Designing a minibinder against CutA

How does a small protein hold on to a surface crowded with charge? This site on CutA, a divalent-cation tolerance protein from Sphingomonadaceae, mixes many acidic side chains with some basic, aliphatic and aromatic ones. Water already solvates charged groups well, so a binder that covers them must make up for the hydration they lose.

Target sequence: MSDIALLQTTFGTAEEAEAVARVLVEEGLAACVNVMASCTSIFHWKDAVQTEVETPVLFKTSMARALALRDRLIELHSYDLPMIELWPAAATEDGARWIEETLAR

Starting binder, a helical design of 74 residues: SDYRRRLRRAADSMSDELLRRIFEGWARNFLKWLDRNGGEMSDEEAEERFERMLRKFRIFERAVERRRRRERQQ

Backbone model:
């Protein structure tokens, strides 16, 4: 098992999510991106509970590129302060190798 | 100032249909945020956030155009 980096965020629309994903793959910052089915986000804002429909996205990259991916994602994201989660994950040796080879292109 | 009208003019000036639809999503998000926060901020704070949103969209737009150019050359 070898570590890869995972980043997760949400976008307001699937069109934005897909467009950002394509840019980040083309720029060599993400090896693979899963643009998921929409979700319901429930959260406090001020003194009220808010509900929004969003598109969750999971980015897969190397540990070495994780912070660059995060910074570029913030730059391209429509939200001023998007919530982004970053963590290492154990991948199969073949999976981790594929990610490294994809990013080296 | 009248952000809805300014956003409409910006969207109408876009010839790229995908980018225009995405911009319209950014615009709706800004207006929603403004409605939630407008009574608690100065006009100067709202204008600063509006300009930041437009600046971010230009960065996004350039990135999409660069990606498309590289795809056409392959």
């Amino acid at each position: 098992m070898s570590d890869i980096a995972l980043l997760q965020t949400t976008f307001g629309t699937a069109e934005e999510a897909e467009a950002v994903a394509r840019v980040l793959v083309e720029e060599g910052l993400a090896a693979c991106v899963n643009v998921m089915a929409s979700c319901t986000s429930i959260f406090h804002w001020k003194d009220a509970v808010q509900t929004e429909v969003e598109t969750p996205v999971l980015f897969k990259t190397s540990m070495a590129r994780a912070l660059a991916l995060r910074d570029r994602l913030i730059e391209l994201h429509s939200y001023d302060l998007p919530m982004i989660e970053l963590w290492p994950a154990a991948a199969t040796e073949d999976g981790a190798r594929w990610i490294e080879e994809t990013l080296a292109r | 100032s009248d952000y809805r009208r300014r956003l409409r003019r910006a969207a109408d000036s876009m010839s790229d249909e995908l980018l225009r639809r995405i911009f319209e999503g950014w615009a709706r998000n800004f207006l929603k945020w403004l409605d939630r926060n407008g009574g608690e901020m100065s006009d100067e704070e709202a204008e600063e956030r509006f300009e930041r949103m437009l600046r971010k969209f230009r960065i996004f737009e350039r990135a999409v155009e660069r990606r498309r150019r590289r795809e056409r050359q392959q």

All structures and outcomes here are computed, so they are plausible predictions that no experiment has checked. Each candidate is made from the best design so far, called the parent, and compared with it. Substitutions are always in the binder, and target residues are identified as such.

1. What follows from changing R to M at position 21, where the arginine lies against target E15 and forms a salt bridge with it? The candidate is predicted to bind worse, and the parent stays. M21 still touches target E15 but cannot pair with its charge, and binder E40 no longer rests on target K46. The contacts alone do not establish which loss, if either, is responsible.

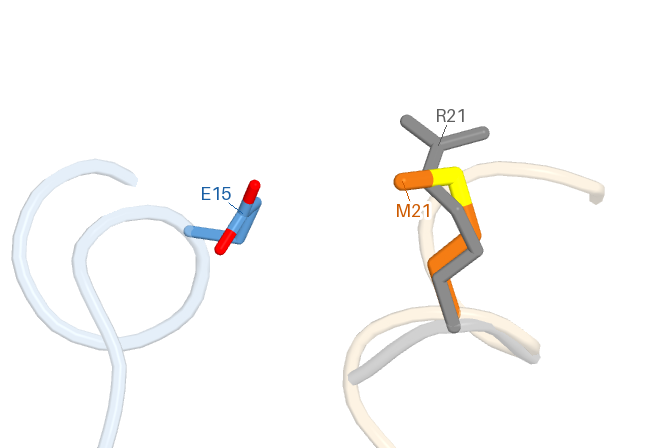
R to M at position 21 beside target E15, with the old side chain gray, the new one orange and target residues blue. These views use one predicted model apiece and draw its polar contacts as dashes; the text goes by what most predictions agree on, which may be fewer bonds.

2. How does R to V at position 70 fare, given that this helix 3 arginine leans on target E26 in a salt bridge? It is expected to be a weaker binder and is dropped. V70 makes no lasting contact with the target, probably because valine has neither the reach nor the charge to engage the glutamate.

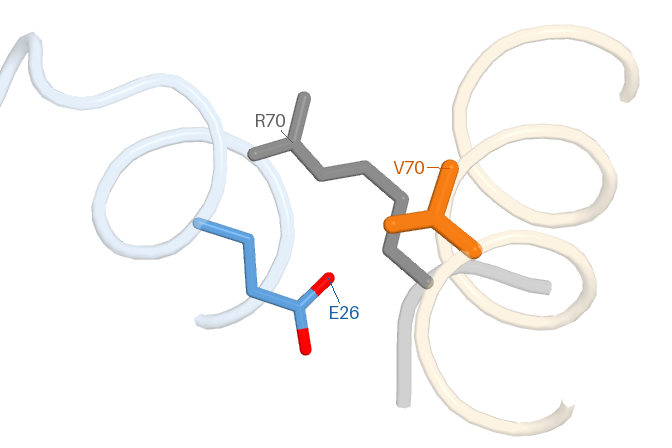
R to V at position 70, with target E26.

3. What about R to H at position 21, R to E at 36, E to K at 40 and R to K at 67? In the parent, R21 pairs with target E15, R36 meets target W45, Q50 and E52, E40 pairs with target K46, and R67 lies across target R22, V23 and E26. Predicted binding is far worse, and the set is discarded. No reliable bound arrangement emerges. The reversals at 36 and 40 may turn attraction into repulsion, though neither is tested alone.

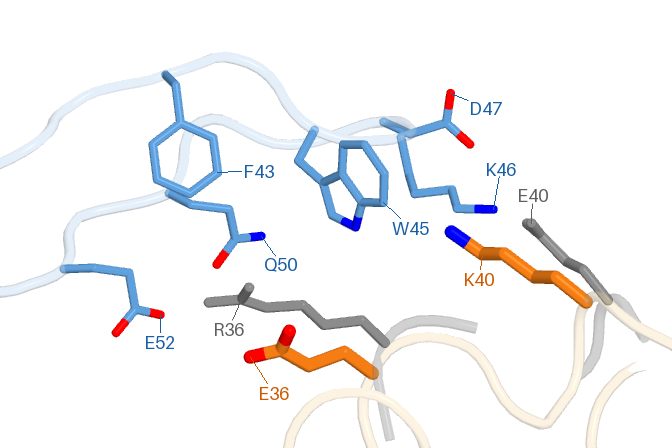
R to E at position 36 and E to K at 40, with target W45, K46, Q50 and E52.

4. What comes of R to M at position 36, E to F at 40, R to F at 52 and I to K at 59? The first three old residues form salt bridges with target E52, K46 and D80 respectively, while I59 touches target E75. This candidate is expected to be a much weaker binder, so the parent stands. Its placement is uncertain, but losing several charge pairs together is a plausible cause.

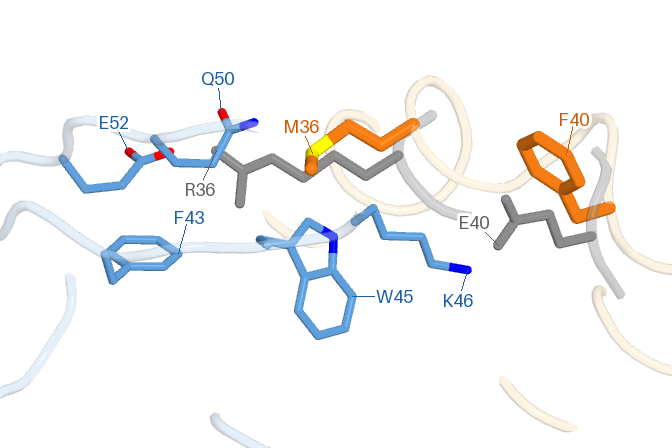
R to M at position 36 and E to F at 40, with target W45, K46, Q50 and E52.

5. How does the binder respond to R to Q at position 21, A to G at 63, R to Q at 66 and R to T at 70? R21 and R70 pair with target E15 and E26, A63 sits on target V23, and R66 grazes target E27. It is predicted to bind far worse, and nothing is kept. The new contacts cannot be assigned. Less positive charge may suit this acidic surface poorly, and glycine may loosen helix 3.

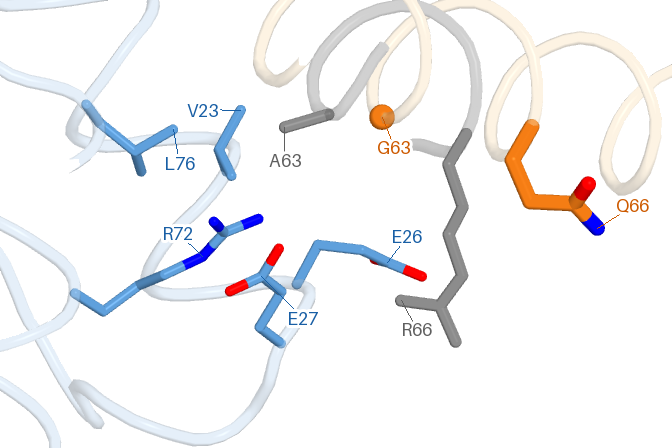
A to G at position 63 and R to Q at 66, with target V23, E26 and E27.

6. What if helix 3 takes F to Y at position 60, A to I at 63, R to Q at 66 and R to K at 67? F60 covers target A19 and V20, A63 meets target V23, R66 brushes target E27, and R67 spans target R22, V23 and E26. A much weaker binder is expected, and the parent remains. With no dependable structure of the complex, one can only guess that the added hydroxyl and bulk crowd the target's small nonpolar patch.

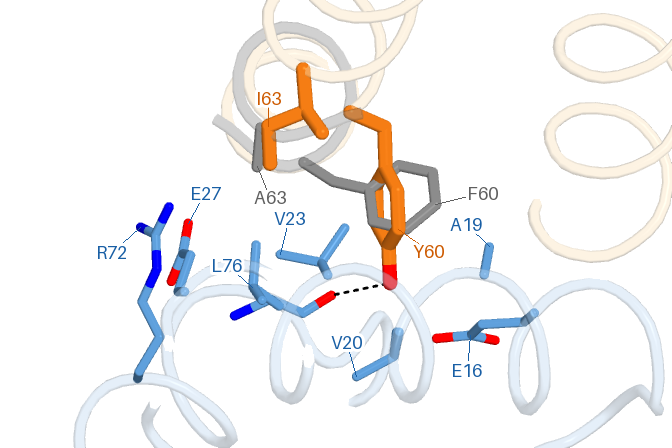
F to Y at position 60 and A to I at 63, with target A19, V20 and V23.

7. What does E to S at position 40 do, where the loop glutamate rests against target K46 and pairs with its charge? Predicted binding is about the same, and the parent keeps E40. The serine makes a hydrogen bond to target K46, which may stand in for a salt bridge that contributes little.

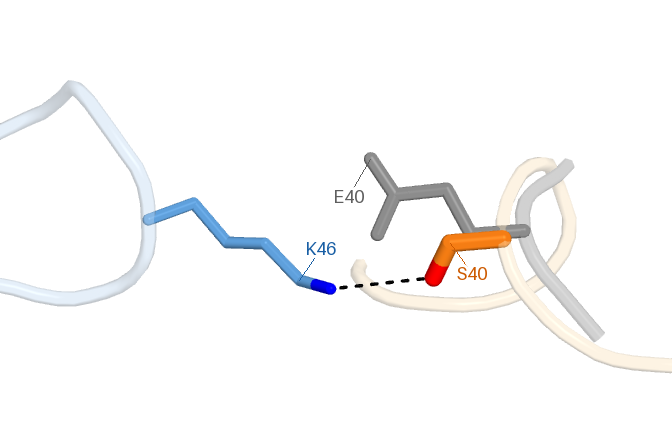
E to S at position 40, with target K46.

8. What is the effect of R to Q at position 70, the salt bridge partner of target E26? The candidate is predicted to bind worse and is set aside. Q70 still touches target E26 and hydrogen bonds to it. Since both glutamine and valine fall short of arginine, the positive charge appears to matter beyond contact alone.

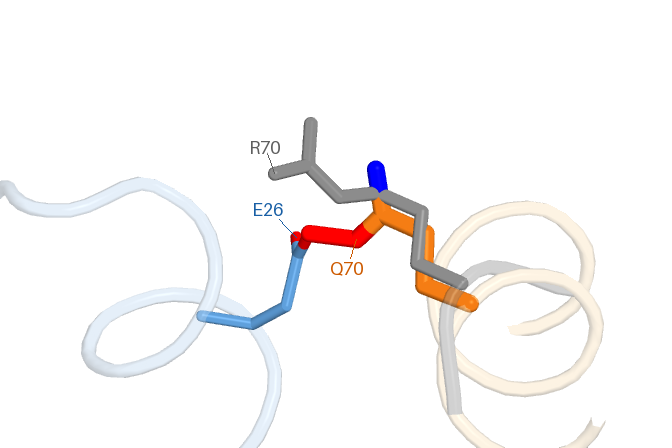
R to Q at position 70, with target E26.

9. How do I to L at position 22, R to M at 49, A to L at 63 and R to N at 67 act together? I22 contacts target E15 and E16, R49 pairs with target D80, A63 touches target V23, and R67 covers target R22, V23 and E26. The result is expected to be a far weaker binder and is not retained. It has no trustworthy placement, so contacts cannot explain the decline or pin it on one substitution.

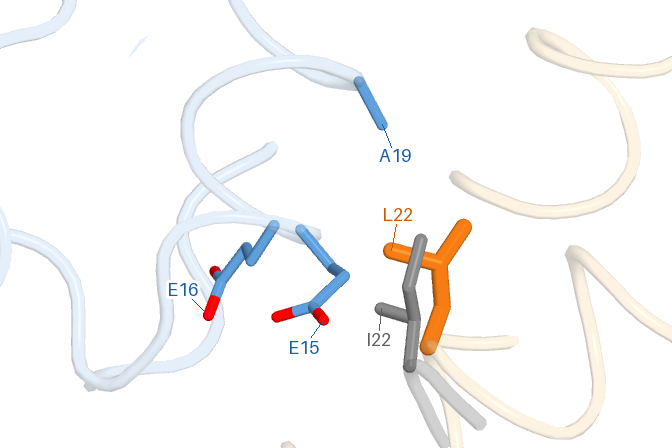
I to L at position 22, with target E15, E16 and A19.

10. What happens with W to T at position 26, where the helix 2 tryptophan lies against target loop residues H77 and S78? Binding is predicted to be far worse, so W26 stays. T26 reaches only target S78. Binder N29 and K32 stop resting on target Y79 and E52, and binder K56 loses its hydrogen bond to the backbone of target E75, although binder W33 settles against target W45. The large ring at 26 probably helps seat the whole helix.

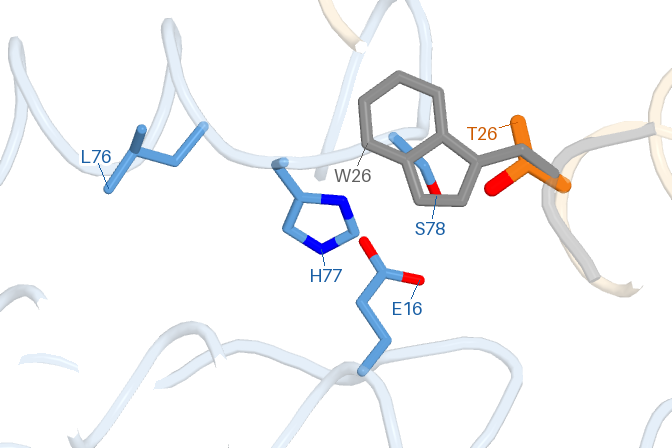
W to T at position 26, with target E16, L76, H77 and S78.

11. And W to N at position 26, replacing the same ring over target H77 and S78 with an amide? This too is expected to be a much weaker binder and is dropped. N26 keeps only target S78, which binder K56 now also touches, while binder N29 and K32 again lose their close fit against target Y79 and E52. Small polar side chains seem unable to replace the broad indole surface.

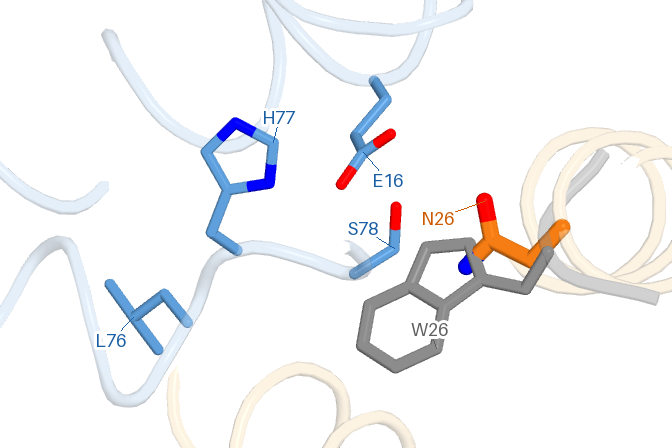
W to N at position 26, with target E16, L76, H77 and S78.

12. Where does I to T at position 22 lead, given that the isoleucine nestles against target E15 and E16? The candidate is predicted to bind much worse, and I22 is retained. T22 touches only target E16, and binder N29 parts from target Y79. Glutamates have nonpolar methylene groups behind their charged tips, and isoleucine likely covers these better than the smaller, polar threonine.

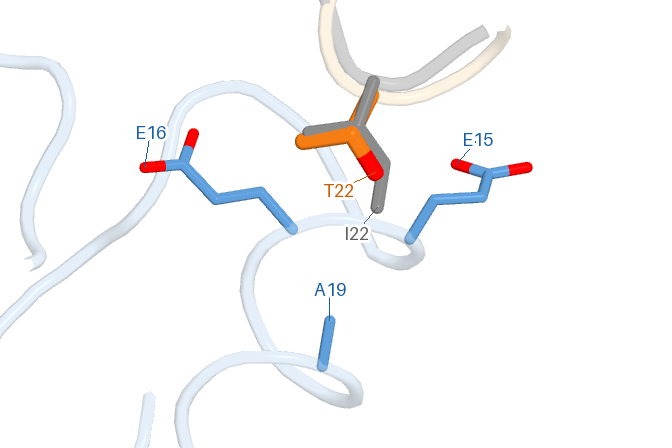
I to T at position 22, with target E15, E16 and A19.

13. What results from R to M at position 67, where the arginine stretches over target R22, V23 and E26? This candidate is expected to be a stronger binder and becomes the parent. M67 touches the same residues. The arginine makes no salt bridge here, so methionine plausibly preserves the useful packing, suits target V23, and removes a positive charge beside target R22.

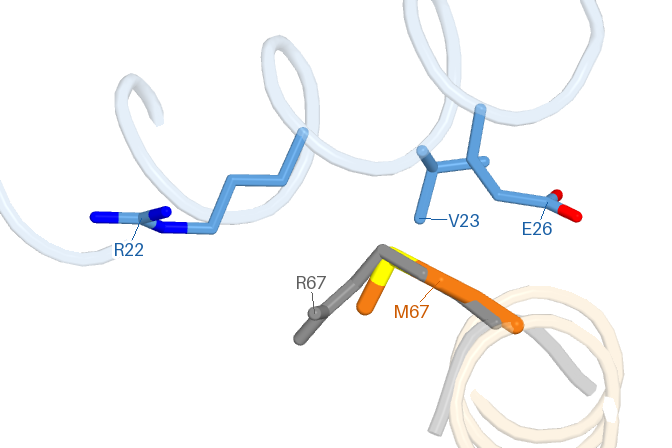
R to M at position 67, with target R22, V23 and E26.

14. How does R to A at position 49 compare, when that arginine touches target D80 and forms a salt bridge with it? Predicted binding is essentially unchanged, and the parent keeps R49. A49 has no persistent target contact. Binder R52 also pairs with target D80 in the parent, which may make R49 dispensable.

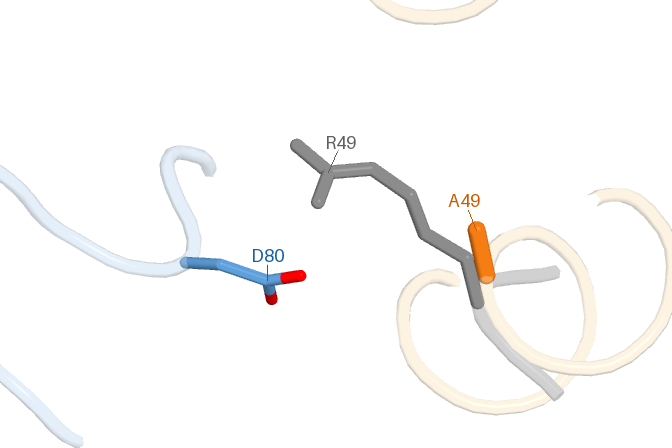
R to A at position 49, with target D80.

15. What of R to K at position 21, R to Q at 36, I to F at 59 and M to K at 67? R21 pairs with target E15, R36 engages target W45, Q50 and E52, I59 meets target E75, and M67 covers target R22, V23 and E26. The combination is predicted to bind far worse and is rejected. Its contacts are unresolved. Removing the charge at 36 and restoring one at 67 could both contribute.

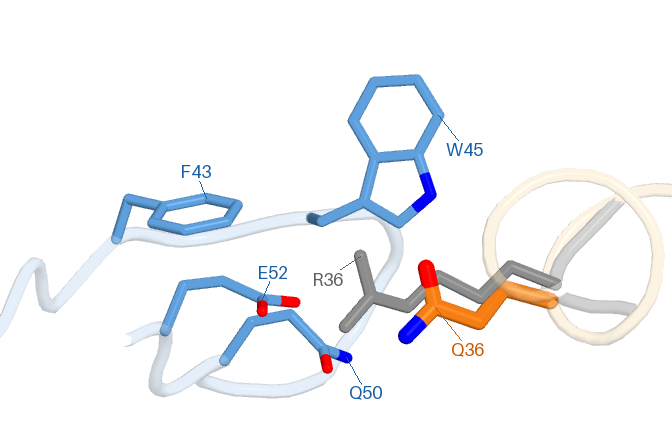
R to Q at position 36, with target F43, W45, Q50 and E52.

16. What does R to L at position 21 bring, in place of the arginine paired with target E15? It is expected to bind about as well as the parent, which stays. L21 makes no stable target contact, so the salt bridge appears optional. The contacts do not explain why methionine, tried in an earlier parent, does worse.

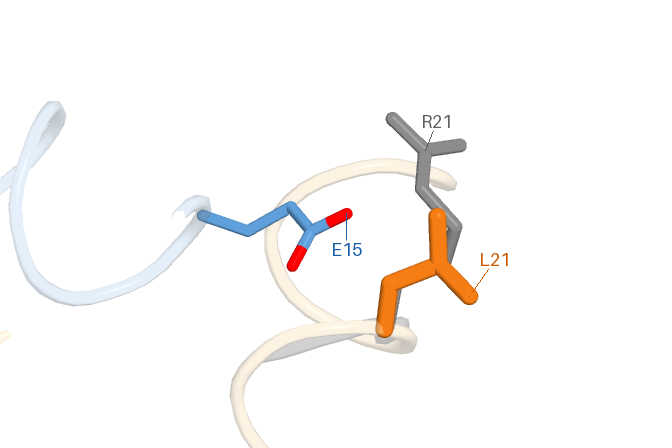
R to L at position 21, with target E15.

17. Does anything change with E to D at position 40, where the glutamate only skims target K46 in this parent? Predicted binding holds level, and the substitution is not adopted. D40 forms a salt bridge with target K46. Together with the serine result, this suggests that charge pairing at this loop adds little, perhaps because water competes for it.

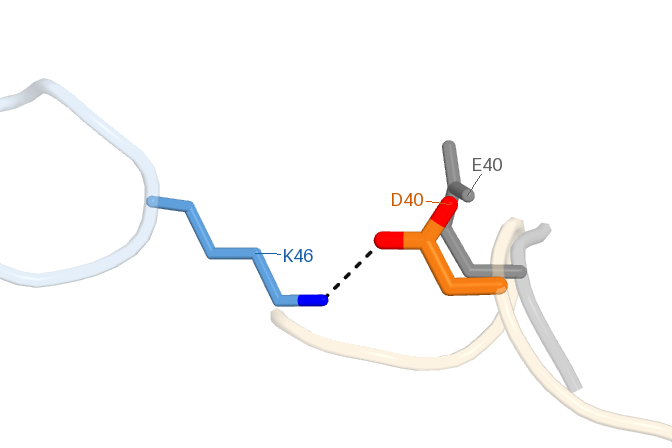
E to D at position 40, with target K46.

18. What if helix 2 takes L to E at position 18, N to R at 29, W to M at 33 and N to A at 37? L18 and W33 lightly brush target E15 and W45, N29 rests on target Y79, and N37 touches target W45 and hydrogen bonds to target K46. The candidate is predicted to bind better, and all four substitutions pass into the new parent. R29 lies on target Y79, M33 and A37 lack steady target contacts, and E18 sits near the like charge of target E15. Binder R36 gains packing against target E52, while binder R49 loses packing against target D80. Arginine may cover the tyrosine ring better and alanine may steady the helix, but no single substitution can be credited.

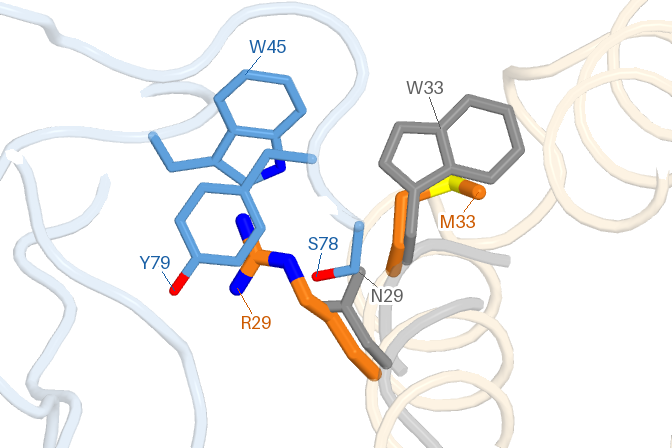
N to R at position 29 and W to M at 33, with target W45, S78 and Y79.

19. How do R to F at position 21, R to L at 52, K to L at 56 and R to Y at 70 fare? The arginines pair with target E15, D80 and E26 respectively, and K56 hydrogen bonds to the backbone of target I74, E75 and H77. A far weaker binder is expected, so the parent stands. No credible bound structure is obtained. These uncharged replacements cannot form salt bridges, and leucine's side chain cannot donate hydrogen bonds, which together may account for the decline.

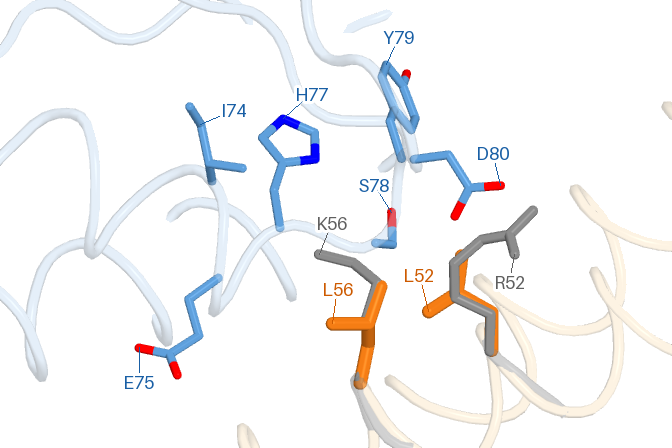
K to L at position 56 and R to L at 52, laid onto the parent's pose, with target I74, E75, H77 and D80.

The best design overall is candidate 18, which is predicted to bind better than the start. It carries R to M at position 67, together with L to E at 18, N to R at 29, W to M at 33 and N to A at 37.

Final sequence: SDYRRRLRRAADSMSDEELRRIFEGWARRFLKMLDRAGGEMSDEEAEERFERMLRKFRIFERAVERMRRRERQQ

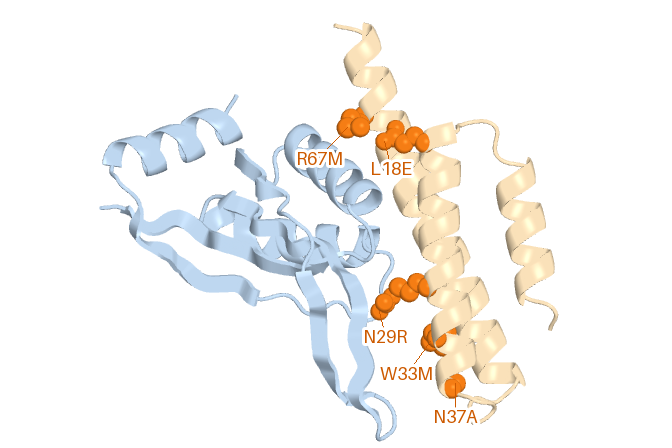
The whole final complex, with the target pale blue, the binder pale orange and side chains that differ from the start as orange spheres.

What, then, does this target want from a binder? Despite its acidity, the predictions favor substantial nonpolar side chains at key positions: tryptophan at 26 against target H77 and S78, isoleucine at 22 against target E15 and E16, and methionine at 67 over target R22, V23 and E26. They also favor arginine at 70, paired with target E26.

The best design also keeps R36 and K32 at target E52, R52 at target D80, K56 on the target backbone, and F60 and A63 on target A19, V20 and V23, and it places R29 on target Y79. None of these is tested alone, so their individual importance is less certain. Positions 40 and 49 look tolerant, and position 21 gives mixed results.

The predictions argue against small polar residues at 22 or 26 and against removing the charge at 70. Combinations that strip or reverse several salt bridges, or that include a change at 63, also fare poorly.